Interviewer: The target is a cytoplasmic protein from Verrucomicrobiota: MSPEASADWEKLRTWRMPFGRFQGRPLYDIPAEYLCWFEQKGWPAGDLGRLLRIVLEAKREGADAAFDPLRRG

The starting nanobody, numbered sequentially along its chain: QVQLVESGGGSVQAGGSLRLSCVASGDIFSDSFMGWFRQAPGKEREGVAALLTSDGTRYYADSVKGRFTVSLDNAKNTVYLQMNSLKPEDTALYYCAAMDAHPPYGDDPPDEYYWGQGTQVTVSA

Computed backbone of the complex, before any changes:
């Protein structure tokens, strides 16, 4: 795993949505339909927007289970 | 409803500085995710800088880190974007945006950005 992907993985482990309907939820548990609204309106600044985009792309490709290790612990 | 009015845009030479202001009025949220987006011709709108009013957490696009600072004056309901060391690549229409930080009211998708009309920033070489 590259250092960049390892850093993203740790942020996905610890970060929660800071605002909105899903405030407080792990980013990987936000529904893809909601994330599509950000795609249409503009991703938030910084690593938050980047990680939300990664989550949406994974869910669209049927790879949501890749986040399962984060859900167990 | 929240109304947002931007000001402070203009033309500067590369290396210059500008300070954008966004005044919020109307039914202002007690806690907000507030910040700045920009859109250059032919590009998607992108988040530039934002803050969470509840705890002051700030977010920056990698392209502006170290050059731009987002801040809030609660007494004036005003969010600022201090832009230093401006580059031609920063040329864009800059929008103020706000969203309620708390899940407010049931299962409908009530969340959306409230947007200003934008202020133009032009950086010449």
């Amino acid at each position: 795993m590259s250092p960049e992907a390892s850093a993203d993985w740790e942020k996905l482990r610890t970060w929660r949505m800071p605002f909105g309907r899903f405030q407080g939820r792990p980013l990987y548990d936000i529904p893809a339909e909601y994330l599509c609204w950000f795609e249409q309106k503009g991703w938030p600044a910084g690593d938050l927007g980047r990680l939300l985009r990664i989550v949406l792309e994974a869910k669209r490709e049927g790879a949501d289970a890749a986040f399962d290790p984060l859900r167990r612990g | 409803q929240v109304q947002l009015v931007e000001s402070g845009g203009g033309s500067v030479q590369a290396g210059g500085s500008l300070r954008l202001s966004c005044v919020a009025s109307g039914d202002i949220f007690s806690d907000s995710f507030m910040g700045w987006f920009r859109q250059a011709p032919g590009k998607e709108r992108e988040g530039v800088a934002a803050l969470l009013t509840s705890d002051g957490t700030r977010y920056y696009a990698d392209s502006v880190k170290g050059r731009f600072t987002v801040s809030l004056d609660n007494a004036k309901n005003t969010v600022y974007l201090q832009m230093n060391s401006l580059k031609p690549e920063d040329t864009a229409l800059y929008y103020c945006a706000a969203m309620d930080a708390h899940p407010p009211y049931g299962d409908d998708p009530p969340d959306e950005y409230y947007w200003g009309q934008g202020t133009q920033v032009t950086v010449s070489a």

Designer: Every structure and outcome here is computed, with nothing measured in an assay.

Interviewer: Does the L52R/G106A/D107E/D111N variant hold on to the target more tightly?

Designer: No, its predicted grip is far looser than the starting template's, with no reliable pose. In the template, CDR2's L52 rests on target P18, while CDR3's G106 and D107 graze target R21. D111, also in CDR3, hydrogen-bonds to target Y34 and the R21 backbone. Losing that carboxylate could matter, but the four swaps cannot be separated.

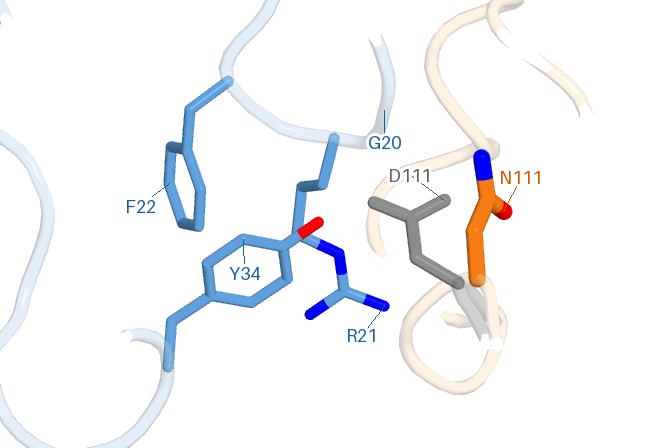
D111N near target G20, R21 and Y34, with the old side chain gray, the new one orange and the target's residues blue. The close-ups each come from a single predicted structure, whose polar contacts are dashed; the discussion ignores those that don't recur across predictions.

Interviewer: Can G106V/D108A/P109F be regarded as beneficial for engaging the target?

Designer: Yes, it is predicted to be beneficial, and it becomes the template. In CDR3, P109 only brushes target R21, whereas F109 lies against E33 and Y34 of a target helix. That added aromatic packing is a plausible reason. A108 keeps the backbone hydrogen bond to R21, and V106 stays marginal.

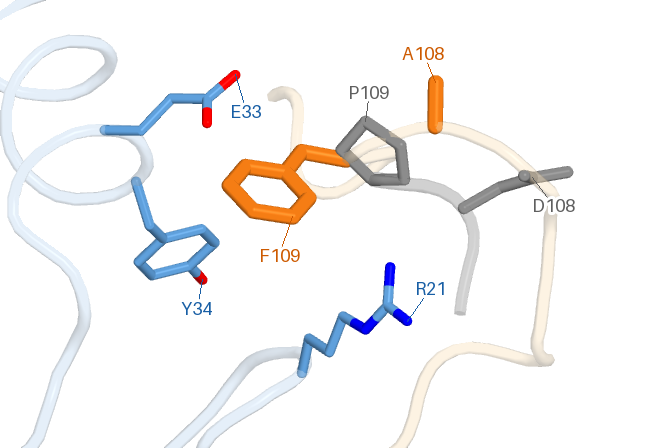
P109F and D108A beside target R21, E33 and Y34.

Interviewer: Is F109K/D111L/E112L favourable or unfavourable for binding?

Designer: Unfavourable, by prediction. L112 extends this CDR3 position's reach from target W37 to Y34 and F38, but K109 and L111 make no lasting contact. Giving up both the ring's packing and the aspartate's hydrogen bonds probably outweighs the gain.

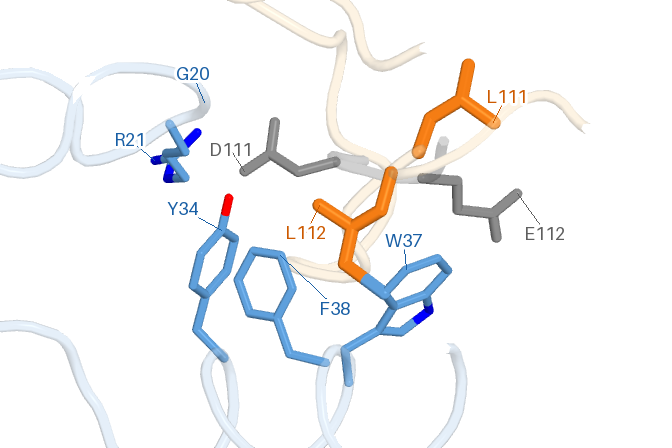
E112L and D111L with target R21, Y34, W37 and F38.

Interviewer: Does the nanobody bind better with M99I/A108D/F109E?

Designer: No, worse in the model. M99 in CDR3 spans target F19, G20 and W37, while I99 reaches only F19. E109 takes over the backbone bond to R21 from position 108, but no longer leans on E33 and Y34. Reduced nonpolar contact may explain the decline.

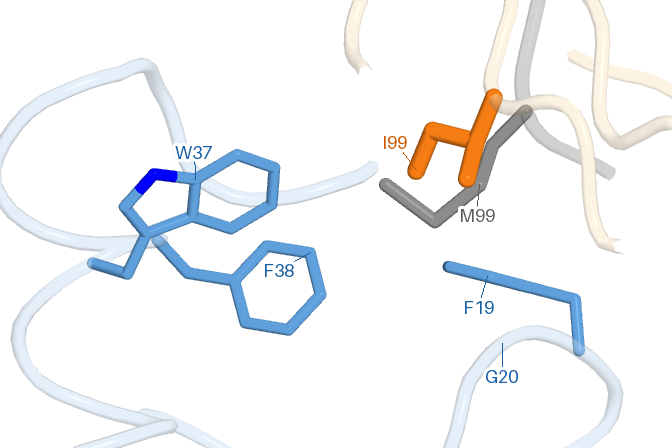
M99I near target F19, G20 and W37.

Interviewer: Does V106L/A108Q/F109L/Y113N tighten the hold?

Designer: Seemingly not; the predicted hold is much weaker, and no dependable pose emerges. CDR3 loses two rings: F109, and Y113, which lies on target W37 and F38. I suspect these matter more than the swaps at 106 and 108, beside target R21.

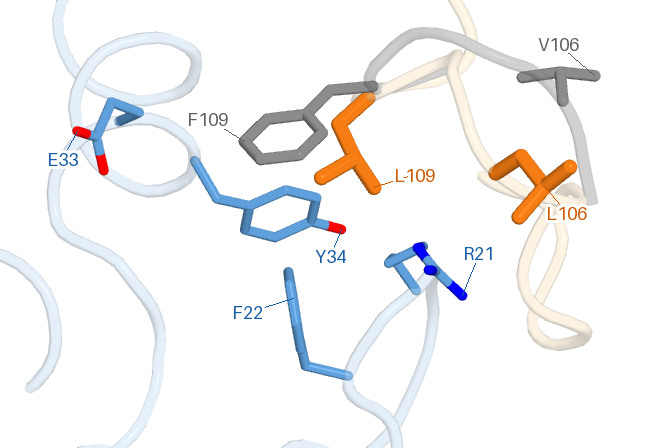
F109L and V106L near target R21, E33 and Y34.

Interviewer: Would you call F33W/P103V/E112W/Y113L beneficial?

Designer: No, it is predicted to be severely detrimental, and the binder cannot be placed with confidence. In the template, CDR1's F33 nestles among target F19, P44 and L48, CDR3's P103 touches G20, and E112 and Y113 meet W37. Two bulky tryptophans might crowd the interface, but that is conjecture.

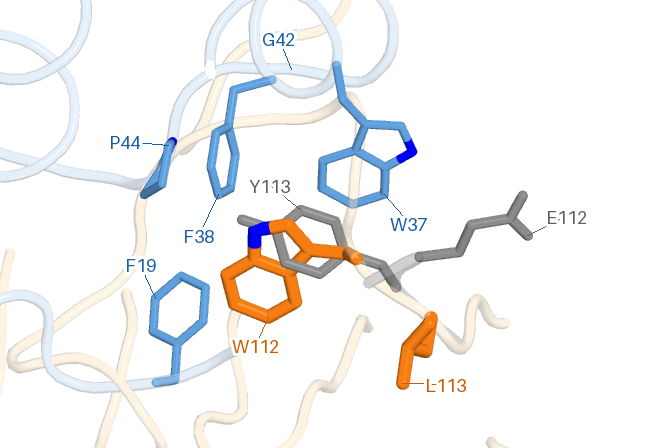
Y113L and E112W, overlaid on the template's pose, near target W37 and F38.

Interviewer: Which way does L52T/M99L/V106G/A108D move binding?

Designer: In the unfavourable direction, the model says. T52 still touches target P18, and L99 trades G20 for F38. However, G106 drifts from R21, and backbone bonds vanish between binder 108 and target R21, D100 and target G20, and framework G47 and target W43. Those losses may be the cost.

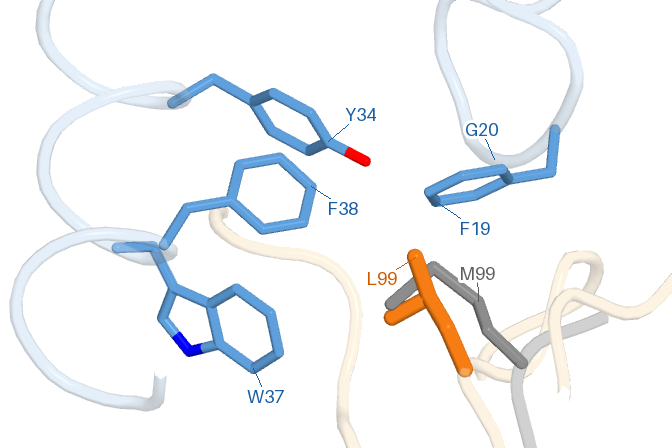
M99L among target F19, G20, W37 and F38.

Interviewer: Is binding better with F33H/P103T/F109Y?

Designer: No, it is predicted to be far worse. H33 keeps target F19 but lets go of P44 and L48, T103 leaves G20, and Y109 retains E33 without Y34. Framework R45 also loses its bond to the target K41 backbone. Each swap adds polarity, which may suit these packing sites poorly.

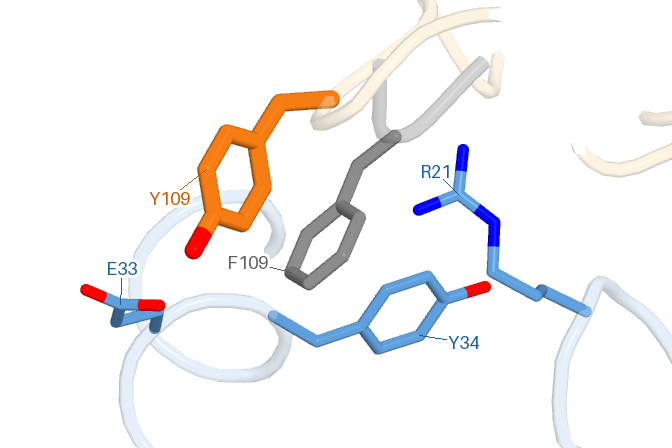
F109Y beside target R21, E33 and Y34.

Interviewer: Does the L52T/A101D/P110M/D111V variant grip more tightly?

Designer: Seemingly yes; its predicted grip improves, and it is the new template. The pose shifts, and CDR3 redistributes its jobs. D101, replacing a loosely engaged alanine, assumes D111's hydrogen bonds to target Y34 and the R21 backbone. V111 sits on the target's aromatic Y34, W37 and F38, and M110 reaches W37, unlike the proline. T52 stays on P18.

Elsewhere, CDR1's D31 gains a backbone bond to target G20 and F109 reaches P31, while F33 leaves L48 and framework G47 loses its bond to W43. My inference is that moving the aspartate preserves the polar anchor while freeing 111 for hydrophobic packing.

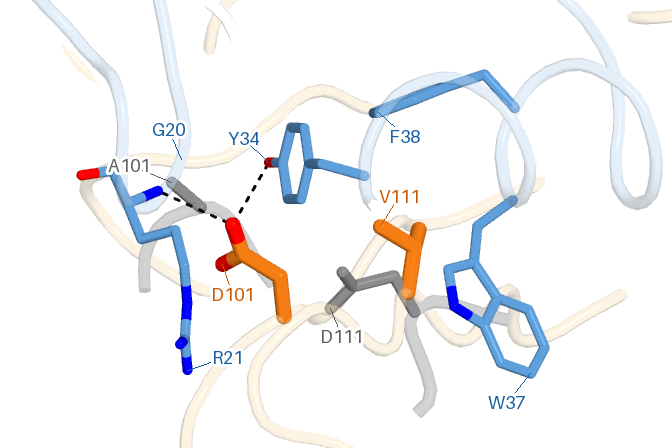
A101D and D111V with target R21, Y34, W37 and F38, the old binder overlaid on the variant's pose.

Interviewer: Is A50F/T52Y/S54H/Y59I beneficial for engagement?

Designer: No, the prediction is strongly detrimental, without a trustworthy pose. All four lie in CDR2. Rings replace the small A50, T52 and S54, near target A45, P18 and Q23, where space may be short. Meanwhile Y59 gives up the ring that covers target W15, P18 and L48.

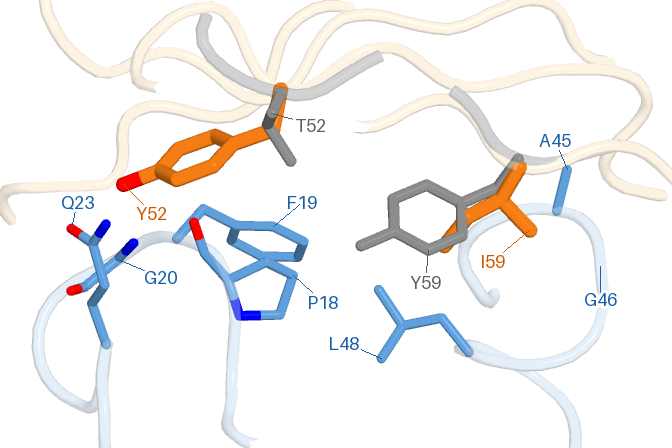
Y59I and T52Y, overlaid on the template's pose, near target P18, A45 and L48.

Interviewer: How does F33L/D55S/M99V/A108P rate, favourable or unfavourable?

Designer: Favourable in the prediction, so it carries forward as the template. L33 keeps target F19 and P44, V99 keeps F19 and F38, and P108 keeps the backbone bond to R21. CDR2 position 55 has no stable contact either way, and Y113 loses some packing on target G42. The contacts don't explain the gain, though proline may stiffen CDR3 usefully.

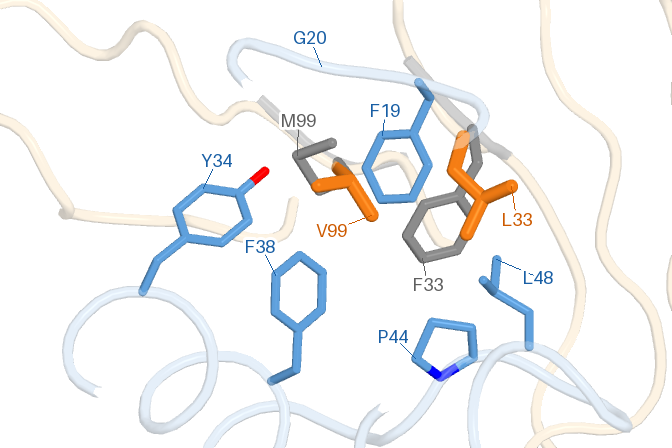
F33L and M99V near target F19, F38 and P44.

Interviewer: Does D31H/Y59I/D101V make a better binder?

Designer: No, a much worse one by prediction, with no credible pose. Valine cannot supply D101's side-chain hydrogen bonds to target R21 and Y34, and Y59's broad contact surface shrinks. D31 bonds to target G20 through its backbone, so histidine's effect there is harder to judge.

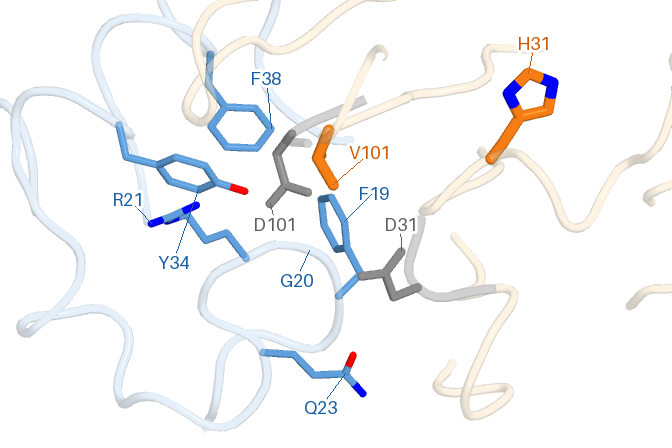
D101V and D31H near target G20, R21 and Y34.

Interviewer: Does V99A/D101T/V111I/E112F hold the target more firmly?

Designer: Seemingly not; the computed grip loosens greatly and the pose is uncertain. Alanine offers target F19 and F38 less surface, threonine lacks D101's charge, and phenylalanine cannot form E112's salt bridge with target K41. I111 is a milder change against the aromatic patch. Removing both acids may be the main cost.

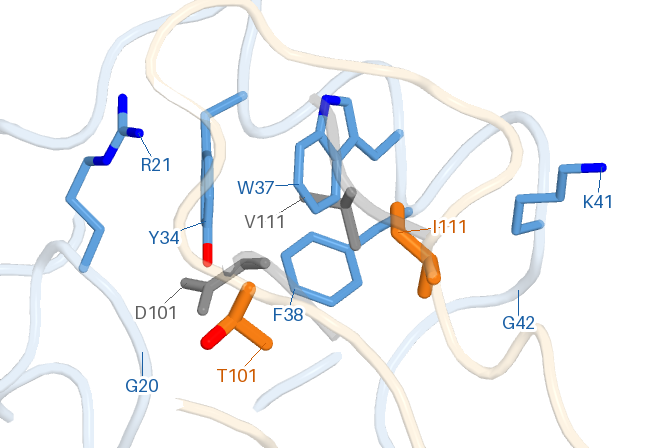
D101T and V111I with target R21, Y34, W37 and F38.

Interviewer: Can S32R/L33G/F109V/Y113Q be counted as beneficial?

Designer: No, it is expected to be highly detrimental, and no convincing pose appears. In the template, L33 covers target F19 and P44, F109 spans F22, P31, E33 and Y34, and Y113 lies along F38 and K41 while bonding to the G42 backbone. Trimming all three probably strips too much packing. R32 also adds bulk and charge near target F19.

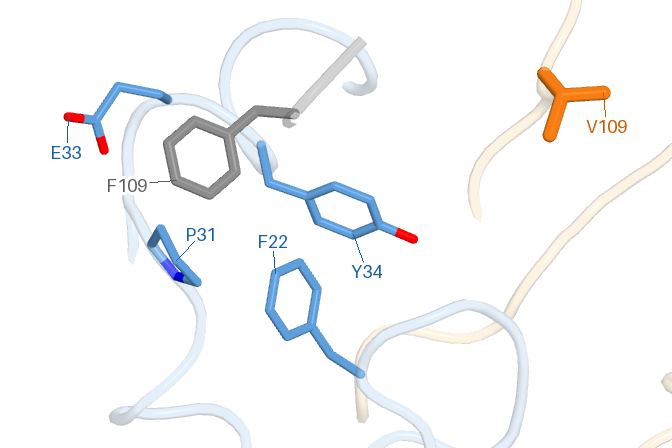
F109V, overlaid on the template's pose, near target F22, P31, E33 and Y34.

Interviewer: Is D31N/L33I/Y59D favourable or unfavourable?

Designer: Very unfavourable, as modelled. N31 hydrogen-bonds to target G20 and Q23, and I33 keeps F19 and P44. D59 bonds to the backbone of target D47 and L48, but abandons the tyrosine's packing and brings its negative charge close to D47's. That trade is the likeliest cause, despite the new hydrogen bonds.

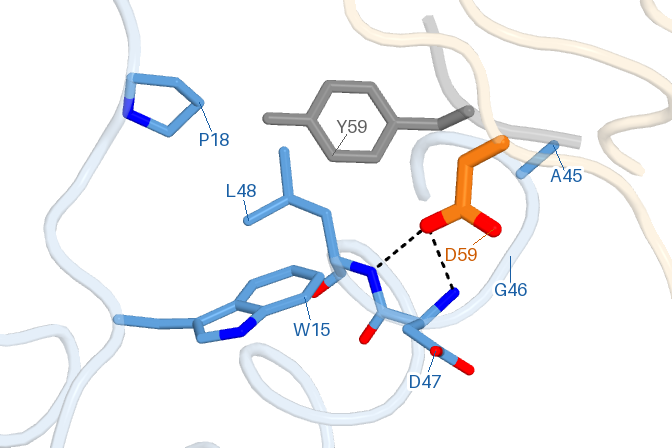
Y59D near target W15, P18, D47 and L48.

Interviewer: Does the binder do better with V99I/D101A/F109L/V111D?

Designer: No, far worse in the prediction. The aspartate returns to 111 and recovers the bonds to target R21 and Y34, leaving A101 on G20 alone. I99 adds W37, but 111 loses F38, L109 only skims its site, and E112's salt bridge with K41 breaks. The polar anchor alone appears insufficient.

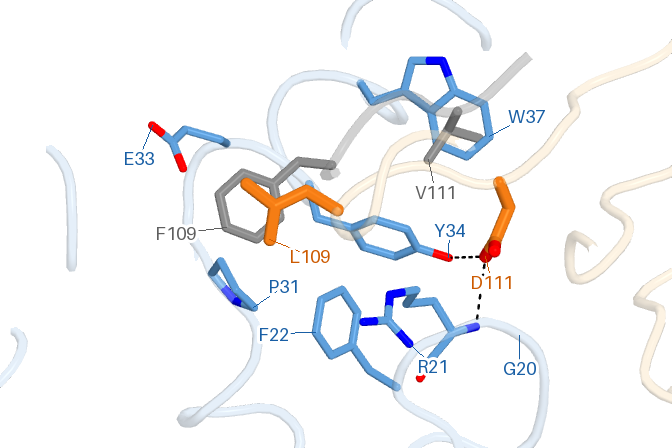
F109L and V111D with target R21, F22, Y34 and W37.

Interviewer: Does S32T/L33M/Y113K strengthen the grip?

Designer: Seemingly not; the predicted grip is far weaker, with no settled pose. T32 and M33 are modest changes by target F19 and P44. K113 removes the ring lying on target F38 and could put a positive charge beside K41, making it my main suspect.

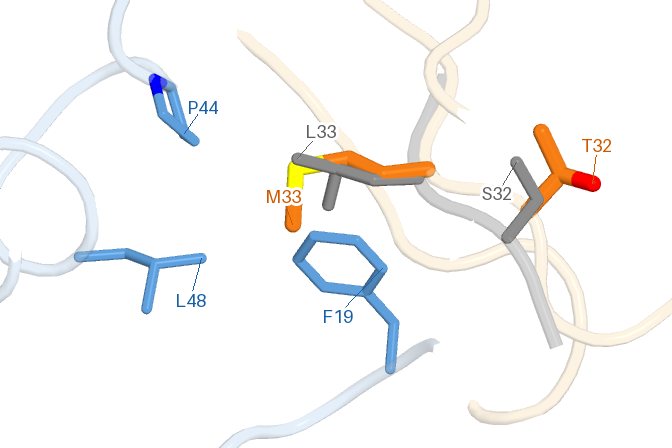
L33M and S32T, overlaid on the template's pose, near target F19, P44 and L48.

Interviewer: Which design comes out best overall?

Designer: The template combining G106V/D108A/P109F, then L52T/A101D/P110M/D111V, then F33L/D55S/M99V/A108P. It is predicted to bind far better than the start, with a confidently modelled interface: QVQLVESGGGSVQAGGSLRLSCVASGDIFSDSLMGWFRQAPGKEREGVAALTTSSGTRYYADSVKGRFTVSLDNAKNTVYLQMNSLKPEDTALYYCAAVDDHPPYVDPFMVEYYWGQGTQVTVSA

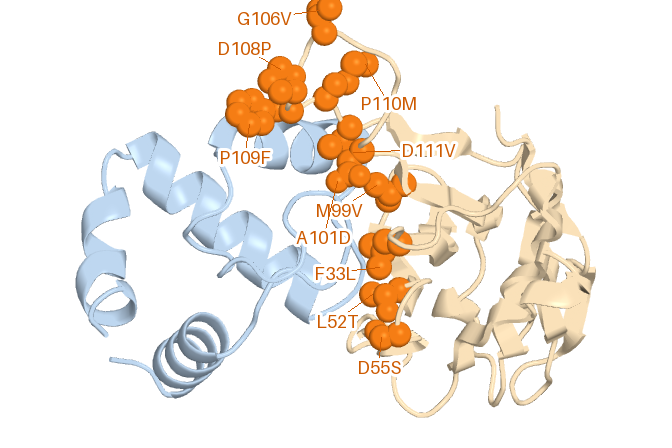
The final complex, with the target pale blue, the binder pale orange and side chains that differ from the start as orange spheres.

Interviewer: What does this target want from a binder?

Designer: The predictions favor a CDR3 that pairs a polar anchor with broad hydrophobic packing. The anchor is an aspartate bonding to target Y34 and the R21 backbone, at 101 in the best design. Around it, F109 covers target F22, P31, E33 and Y34, while nonpolar V99, M110 and V111 share F19, Y34, W37 and F38. Acidic E112 pairs with target K41, Y113 lies on F38, and the backbones of 31 and 108 bond to G20 and R21.

Outside CDR3, they favor leucine at 33 against target F19 and P44, a compact residue at 52 on P18, tyrosine at 59 over W15, P18 and L48, and framework F37 against G42 and W43.

They disfavor removing the aspartate without relocating it, replacing F109, Y59 or Y113, crowding CDR2 with rings, and adding an acid beside target D47. Every swap comes with others, so these are preferences inferred from combinations.